# Tuning a nanobody against the chaperone TorD

The nanobody in this study covered a mostly helical surface of TorD, a cytoplasmic chaperone from Enterobacterales, where hydrophobic side chains lie among charged ones. All structures and outcomes here were computed, so they are plausible predictions that no experiment has checked.

Target sequence: MGNSIVESCVIGLQKAIDATGGQTQLAKRISDISNKPVKQQQIWNWLNRNKRVPADKVLIVERASGVSRNTLRPDLYP

Starting nanobody: DVQLQASGGGSVQAGGSLRLSCVASQNLSSSYVMGWYRQVPGSQRERVALIASSTTDYAGSVEGRFTISRDNAKNSIYLQMNNLKPEDSAVYYCRAFGTNDYWGQGTQVTVSS

Folding the sequences together gives this model.
């Protein structure tokens, strides 16, 4: 049984959210290590509207959460 | 449709420097990741450096020696390669990916002892 690309990306982002303790905590960790801060509302939009981490945010989400780039976006990093 | 043009390759002695350039034929959104990969004949392409809106990423073998940068006004990225070693010899390819995935034609770097 395989997940669609959309399902896989949502699952990957949810793993990053869980690993950091929630959307607010993920946003805080990204902001602490990045020159471009992220707010909780942006993470909510990634999860609920875009259904994926944006391409340009994958690497920083990996750094902040420990969830691999391949898990977050298997379509971009197979 | 976007085309990537890589340049700046050449021959240099070990310890030397080179600067690679990659120009996109159109403005790419800041939502694209751009970067450099390299390939030695008989091996798979390996990641060298990536630049995203929020961070950069380097392979361990080049960290501290190579610097990736981006100039949005010129639709370009660059790879400054310092303290070059013979094992850096390869064809270097530019990549831009996001909504689409684009590759350049490559530029040869040859580092002699």
């Amino acid at each position: 049984m395989g997940n669609s690309i959309v399902e896989s990306c949502v699952i990957g982002l949810q793993k990053a959210i869980d690993a950091t303790g929630g959307q607010t905590q993920l946003a805080k960790r990204i902001s602490d290590i990045s020159n471009k801060p992220v707010k909780q509302q942006q993470i909510w939009n990634w999860l609920n509207r875009n259904k994926r981490v944006p391409a340009d945010k994958v690497l920083i989400v990996e750094r902040a959460s420990g969830v691999s780039r391949n898990t977050l976006r298997p379509d971009l990093y197979p | 449709d976007v085309q990537l043009q890589a340049s700046g390759g050449g021959s240099v002695q070990a310890g030397g420097s080179l600067r690679l350039s990659c120009v996109a034929s159109q403005n790419l959104s800041s939502s694209y990741v751009m970067g450099w990969y390299r390939q030695v004949p008989g091996s798979q392409r390996e990641r060298v450096a990536l630049i995203a809106s929020s961070t950069t990423d380097y392979a361990g073998s080049v960290e501290g020696r190579f610097t990736i940068s981006r100039d949005n006004a010129k639709n370009s990225i660059y790879l400054q390669m310092n303290n070059l070693k013979p094992e850096d010899s390869a064809v270097y390819y530019c990549r831009a990916f996001g909504t689409n995935d684009y590759w350049g034609q490559g530029t040869q770097v040859t580092v002699s002892s």

Numbering runs sequentially along each chain, without an antibody scheme. Initially, the binder's CDR2 lay across TorD's Asp56, Leu59, Ile60 and Arg63 and formed a salt bridge to Arg69. CDR1 also reached Asp56, while CDR3 met Leu76 and Tyr77.

Every swap was made in the binder. Each mutant was built from and compared with the reference, the best design up to that point.

## 1. F97I

Phe97, in CDR3, packed against TorD's Leu76 and Tyr77. Swapping it for isoleucine was predicted to be very harmful. No reliable binding pose emerged, perhaps because a short, branched chain could not replace the flat ring.

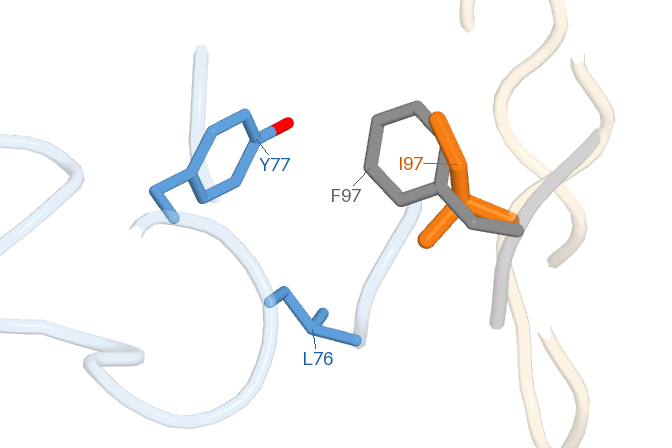
F97I overlaid on the reference pose beside Leu76 and Tyr77, with the old side chain gray, the new one orange and target residues blue. Only one of the repeated predictions is pictured each time, with dashes for its possible hydrogen bonds; the description keeps to bonds found in a majority of the models.

## 2. F97Y

Tyrosine kept the ring that met TorD's Leu76 and Tyr77 and added a hydroxyl. Predicted affinity decreased sharply. The model could not place the binder with confidence, suggesting little tolerance here for extra length or polarity.

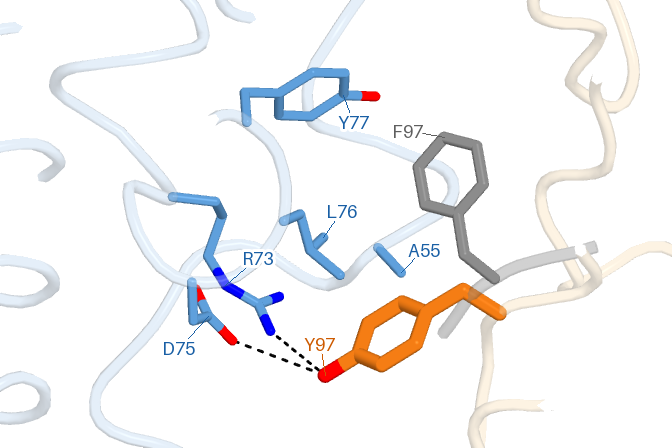
F97Y with target Ala55, Arg73, Asp75, Leu76 and Tyr77.

## 3. T55F

Thr55, in CDR2, rested on TorD's Leu59 and Ile60 and hydrogen-bonded to Arg63. The phenylalanine mutant scored far below the reference. Its pose was uncertain; the ring, which lacks a hydroxyl, was probably too bulky.

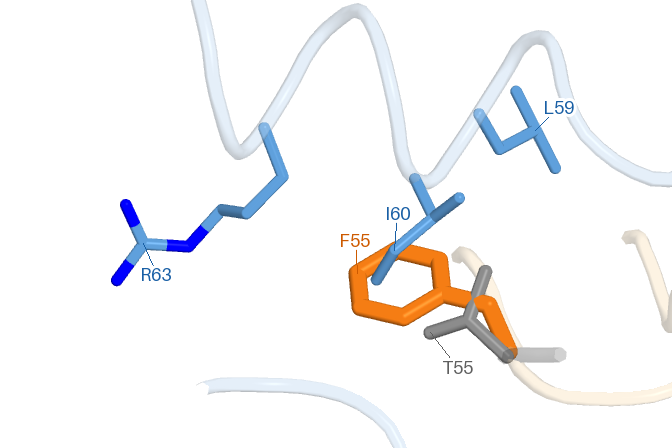
T55F with target Leu59, Ile60 and Arg63.

## 4. S31E+S54G

Ser31, in CDR1, shared a backbone-to-backbone hydrogen bond with TorD's Asp56. Ser54, in CDR2, bonded to the Asp56 backbone and leaned on Ile60. Together the swaps were predicted to be helpful, and this mutant became the reference.

Glu31 sat near the like-charged Asp56, Gly54 only grazed the target's Ser34, Asn35 and Ile60, and binder Ser53 lost its bond to Asp56. These contacts do not explain the gain.

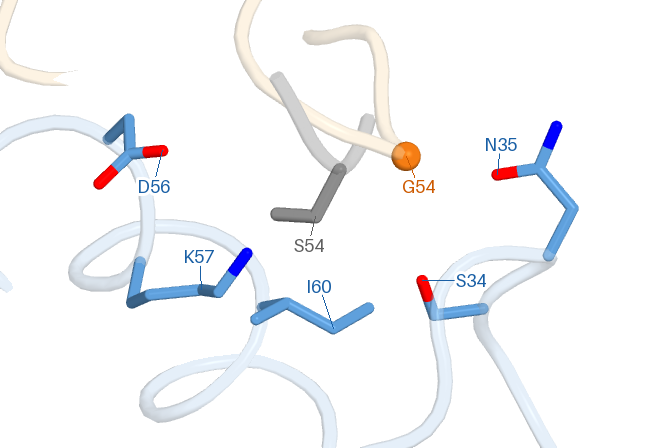
S54G with target Ser34, Asn35, Asp56, Lys57 and Ile60.

## 5. E31S

This swap removed the negative charge near TorD's Asp56 while keeping Gly54. The mutant was inferior by the score, although Ser31 recovered its backbone bond to Asp56. Glutamate therefore seemed to contribute when Gly54 was present, for reasons the contacts left unclear.

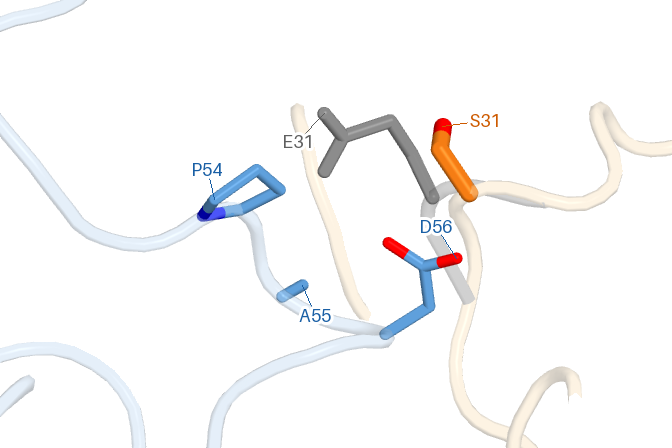
E31S with target Pro54, Ala55 and Asp56.

## 6. S53G+G54P

Ser53 packed against TorD's Asp56 and hydrogen-bonded to Lys57, while Gly54 made only light contact. The predicted effect of the pair was negative. Neither new residue held a steady contact, and binder Thr55 lost its bond to Arg63. The missing hydroxyl, proline's rigidity or both may have unsettled CDR2.

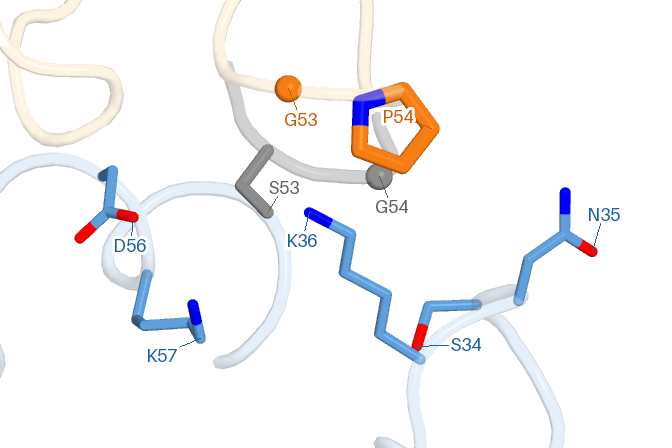
S53G+G54P with target Ser34, Asn35, Lys36, Asp56 and Lys57.

## 7. V33W

Val33, in CDR1, brushed TorD's Ala55, Asp56 and Tyr77. With tryptophan there, predicted affinity decreased steeply. No convincing complex formed, probably because light contact did not mean there was room for an indole.

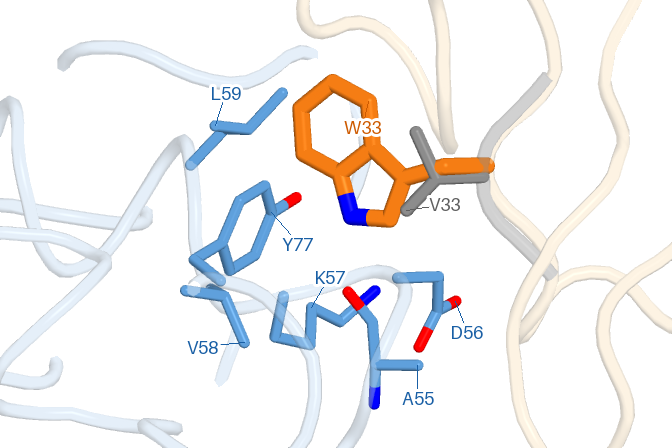
V33W overlaid on the reference pose near target Ala55, Asp56, Leu59 and Tyr77.

## 8. Y32L

Tyr32, also in CDR1, only skimmed TorD's Asp56. Leucine was predicted to be harmless but no better, so the reference stayed. Leu32 had no lasting target contact, though binder Glu31 gained a backbone bond to Asp56 and Val33 settled against Ala55. The aromatic ring appeared dispensable.

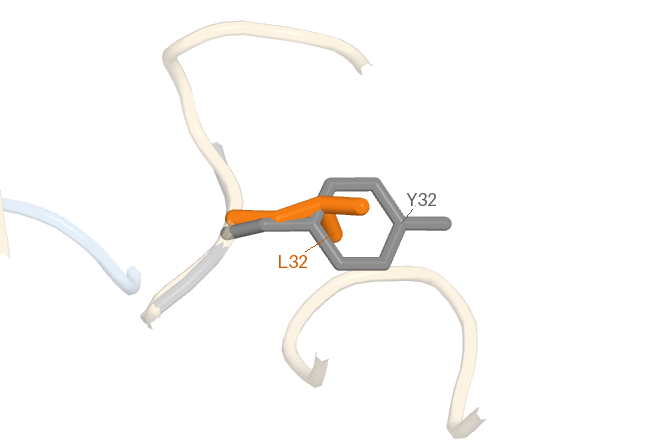
Y32L, with no target residue near enough to draw.

## 9. S30D+F97N

Ser30 lay at the fringe of TorD's Asp56, and Phe97 covered Leu76 and Tyr77. This mutant was far inferior by the score and had no dependable pose. Losing the ring could account for that, given the earlier swaps at 97, but an acid near Asp56 may also have mattered.

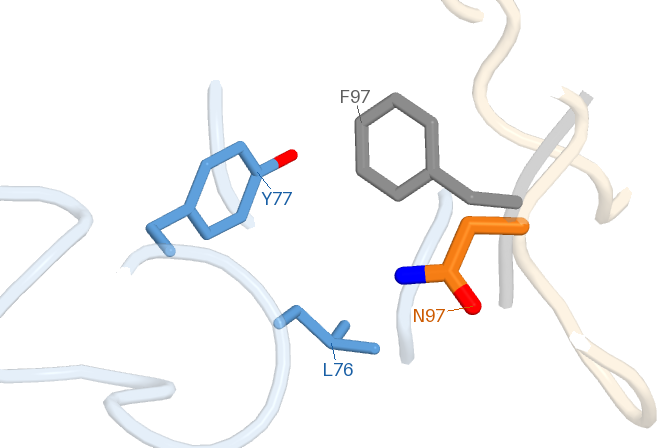
F97N with target Leu76 and Tyr77.

## 10. S30T

Threonine added a methyl group to Ser30, a marginal neighbor of TorD's Asp56. Predicted affinity was essentially unchanged, and the swap was not kept. Thr30 made no stable contact. Binder Thr55 and Thr56 both lost hydrogen bonds involving Arg63, suggesting that those bonds were not decisive.

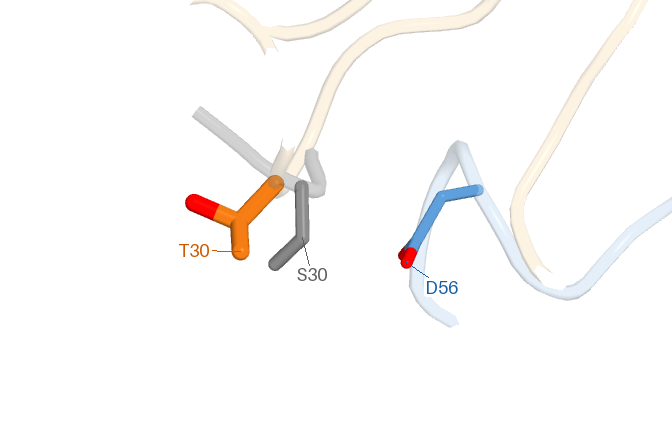
S30T with target Asp56.

## 11. E31S+F97G

These swaps removed both the charge near TorD's Asp56 and the ring against Leu76 and Tyr77. The predicted effect was strongly negative, and no trustworthy pose remained. E31S alone had cost less, so stripping away the hydrophobic contact probably added much of the damage.

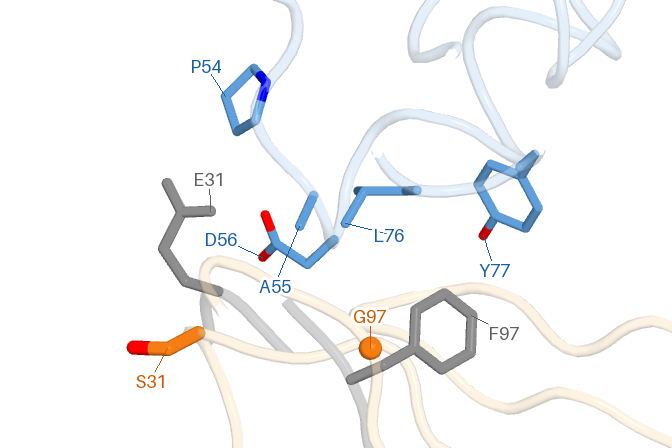
E31S+F97G with target Pro54, Ala55, Asp56, Leu76 and Tyr77.

## 12. S30K+G54V

Ser30 just reached TorD's Asp56, and Gly54 lay loosely by Ser34, Asn35 and Ile60. The double mutant scored below the reference. Lys30 found no steady partner, whereas Val54 packed against Ser34, Lys36 and Ile60, and binder Ser53 gained a bond to the Asp56 backbone. The added contacts did not account for the result, and neither swap could be blamed alone.

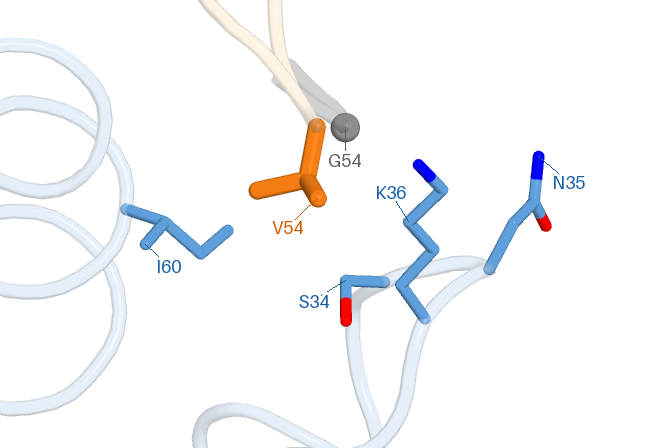
G54V with target Ser34, Asn35, Lys36 and Ile60.

## 13. G98F

Gly98, in CDR3, lightly touched TorD's Ala55 and Leu76. Phenylalanine was predicted to be highly harmful. The ring packed against Ala55, but binder Thr56 lost a backbone bond to Arg63. A large side chain here may have shifted how the binder sat.

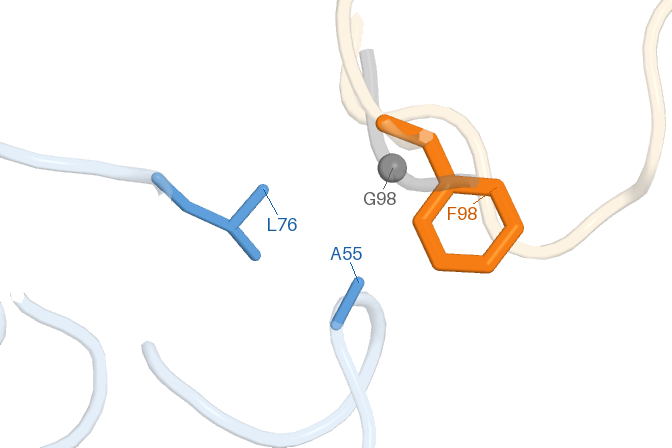
G98F with target Ala55 and Leu76.

## 14. T55D+G98L

Thr55 contacted TorD's Leu59, Ile60 and Arg63, while Gly98 bordered Ala55 and Leu76. Predicted affinity decreased greatly with both swapped, and the binder's placement became uncertain. Aspartate could in principle pair with Arg63, but charge against a hydrophobic patch and bulk at 98 were both plausible liabilities.

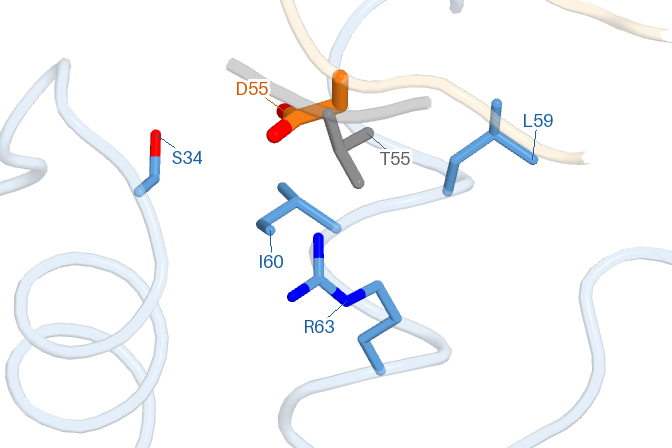
T55D with target Ser34, Leu59, Ile60 and Arg63.

## 15. S30N+G98F

Ser30, at the edge of TorD's Asp56, became asparagine, and Gly98, beside Ala55 and Leu76, became phenylalanine again. The mutant scored well below the reference, a large loss with no credible pose. G98F had been costly alone, and Asn30 evidently did not rescue it.

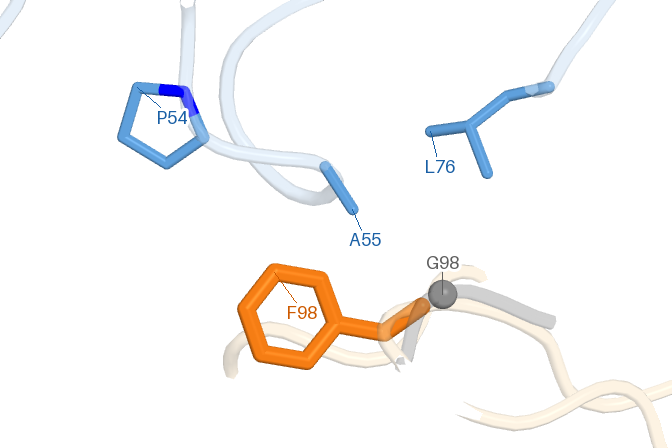
G98F overlaid on the reference pose near target Pro54, Ala55 and Leu76.

## 16. Y32N+G98I

Both old residues made faint contacts, Tyr32 with TorD's Asp56 and Gly98 with Ala55 and Leu76. The predicted effect was severely negative. The complex could not be modelled confidently, which was consistent with crowding at 98, although the share due to Asn32 remained unknown.

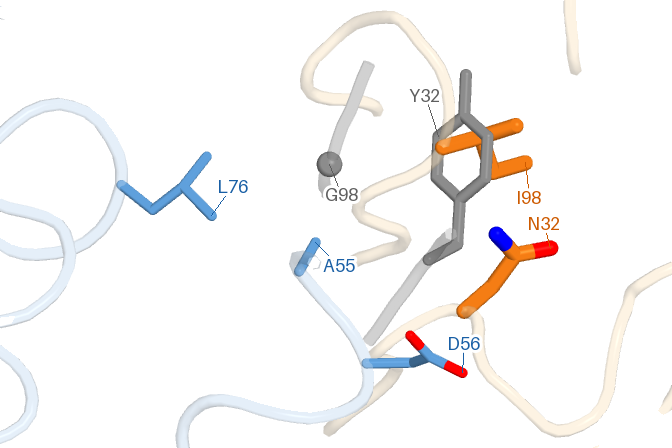
Y32N+G98I overlaid on the reference pose near target Ala55, Asp56 and Leu76.

## 17. Y32G

Glycine removed the whole side chain of Tyr32, which had skimmed TorD's Asp56. Predicted affinity increased, making this mutant the reference. Gly32 touched Asp56 just as lightly, so the contacts offered no explanation. Since leucine had been neutral, extra backbone freedom or reduced bulk may have helped CDR1 settle.

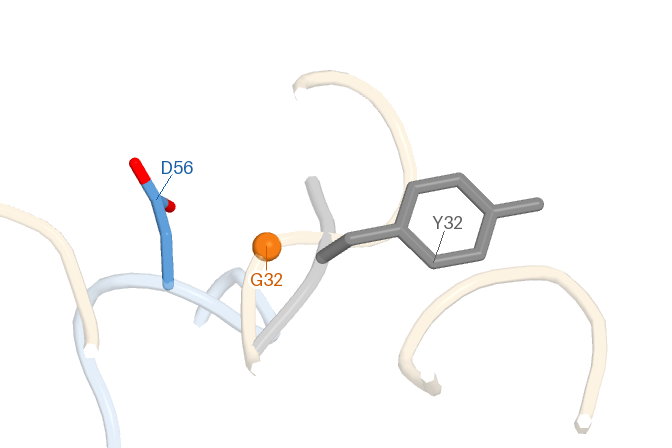
Y32G with target Asp56.

## The resulting design

The best design carried S31E+Y32G+S54G. It scored far above the starting nanobody, and its predicted interface was of moderate confidence.

Final sequence: DVQLQASGGGSVQAGGSLRLSCVASQNLSSEGVMGWYRQVPGSQRERVALIASGTTDYAGSVEGRFTISRDNAKNSIYLQMNNLKPEDSAVYYCRAFGTNDYWGQGTQVTVSS

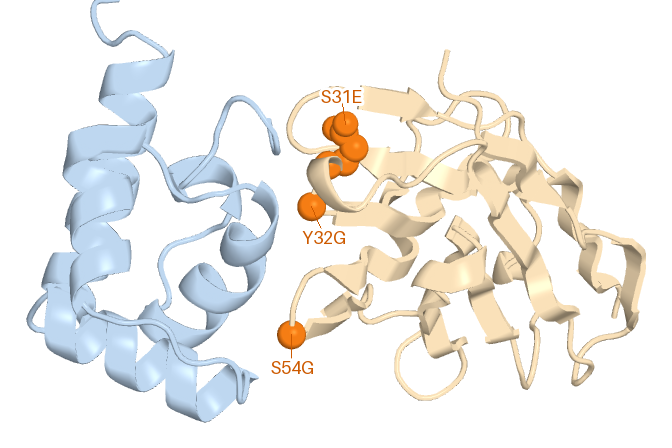
The whole final complex, with TorD pale blue, the binder pale orange and side chains that differ from the start as orange spheres.

## What the predictions favor against TorD

The modelled interface rested on CDR3 and CDR2. The predictions favor phenylalanine at binder position 97, against TorD's Leu76 and Tyr77, where even tyrosine was a poor substitute. They also favor compact threonine at 55, packing against Leu59 and Ile60 with a hydroxyl available to Arg63.

Binder Leu50 on Leu59, Ala52 and Ser53 on Asp56, and the salt bridge from Asp57 to Arg69 completed the interface, though none was tested individually. Neither was framework Arg47, which stayed near the like-charged Arg69.

Around that core, the predictions favor glycine at binder positions 32 and 98, and glutamate at 31 together with glycine at 54. They argue against replacing Phe97, against large side chains at 33, 55 or 98, and against assuming that an added contact will improve a design.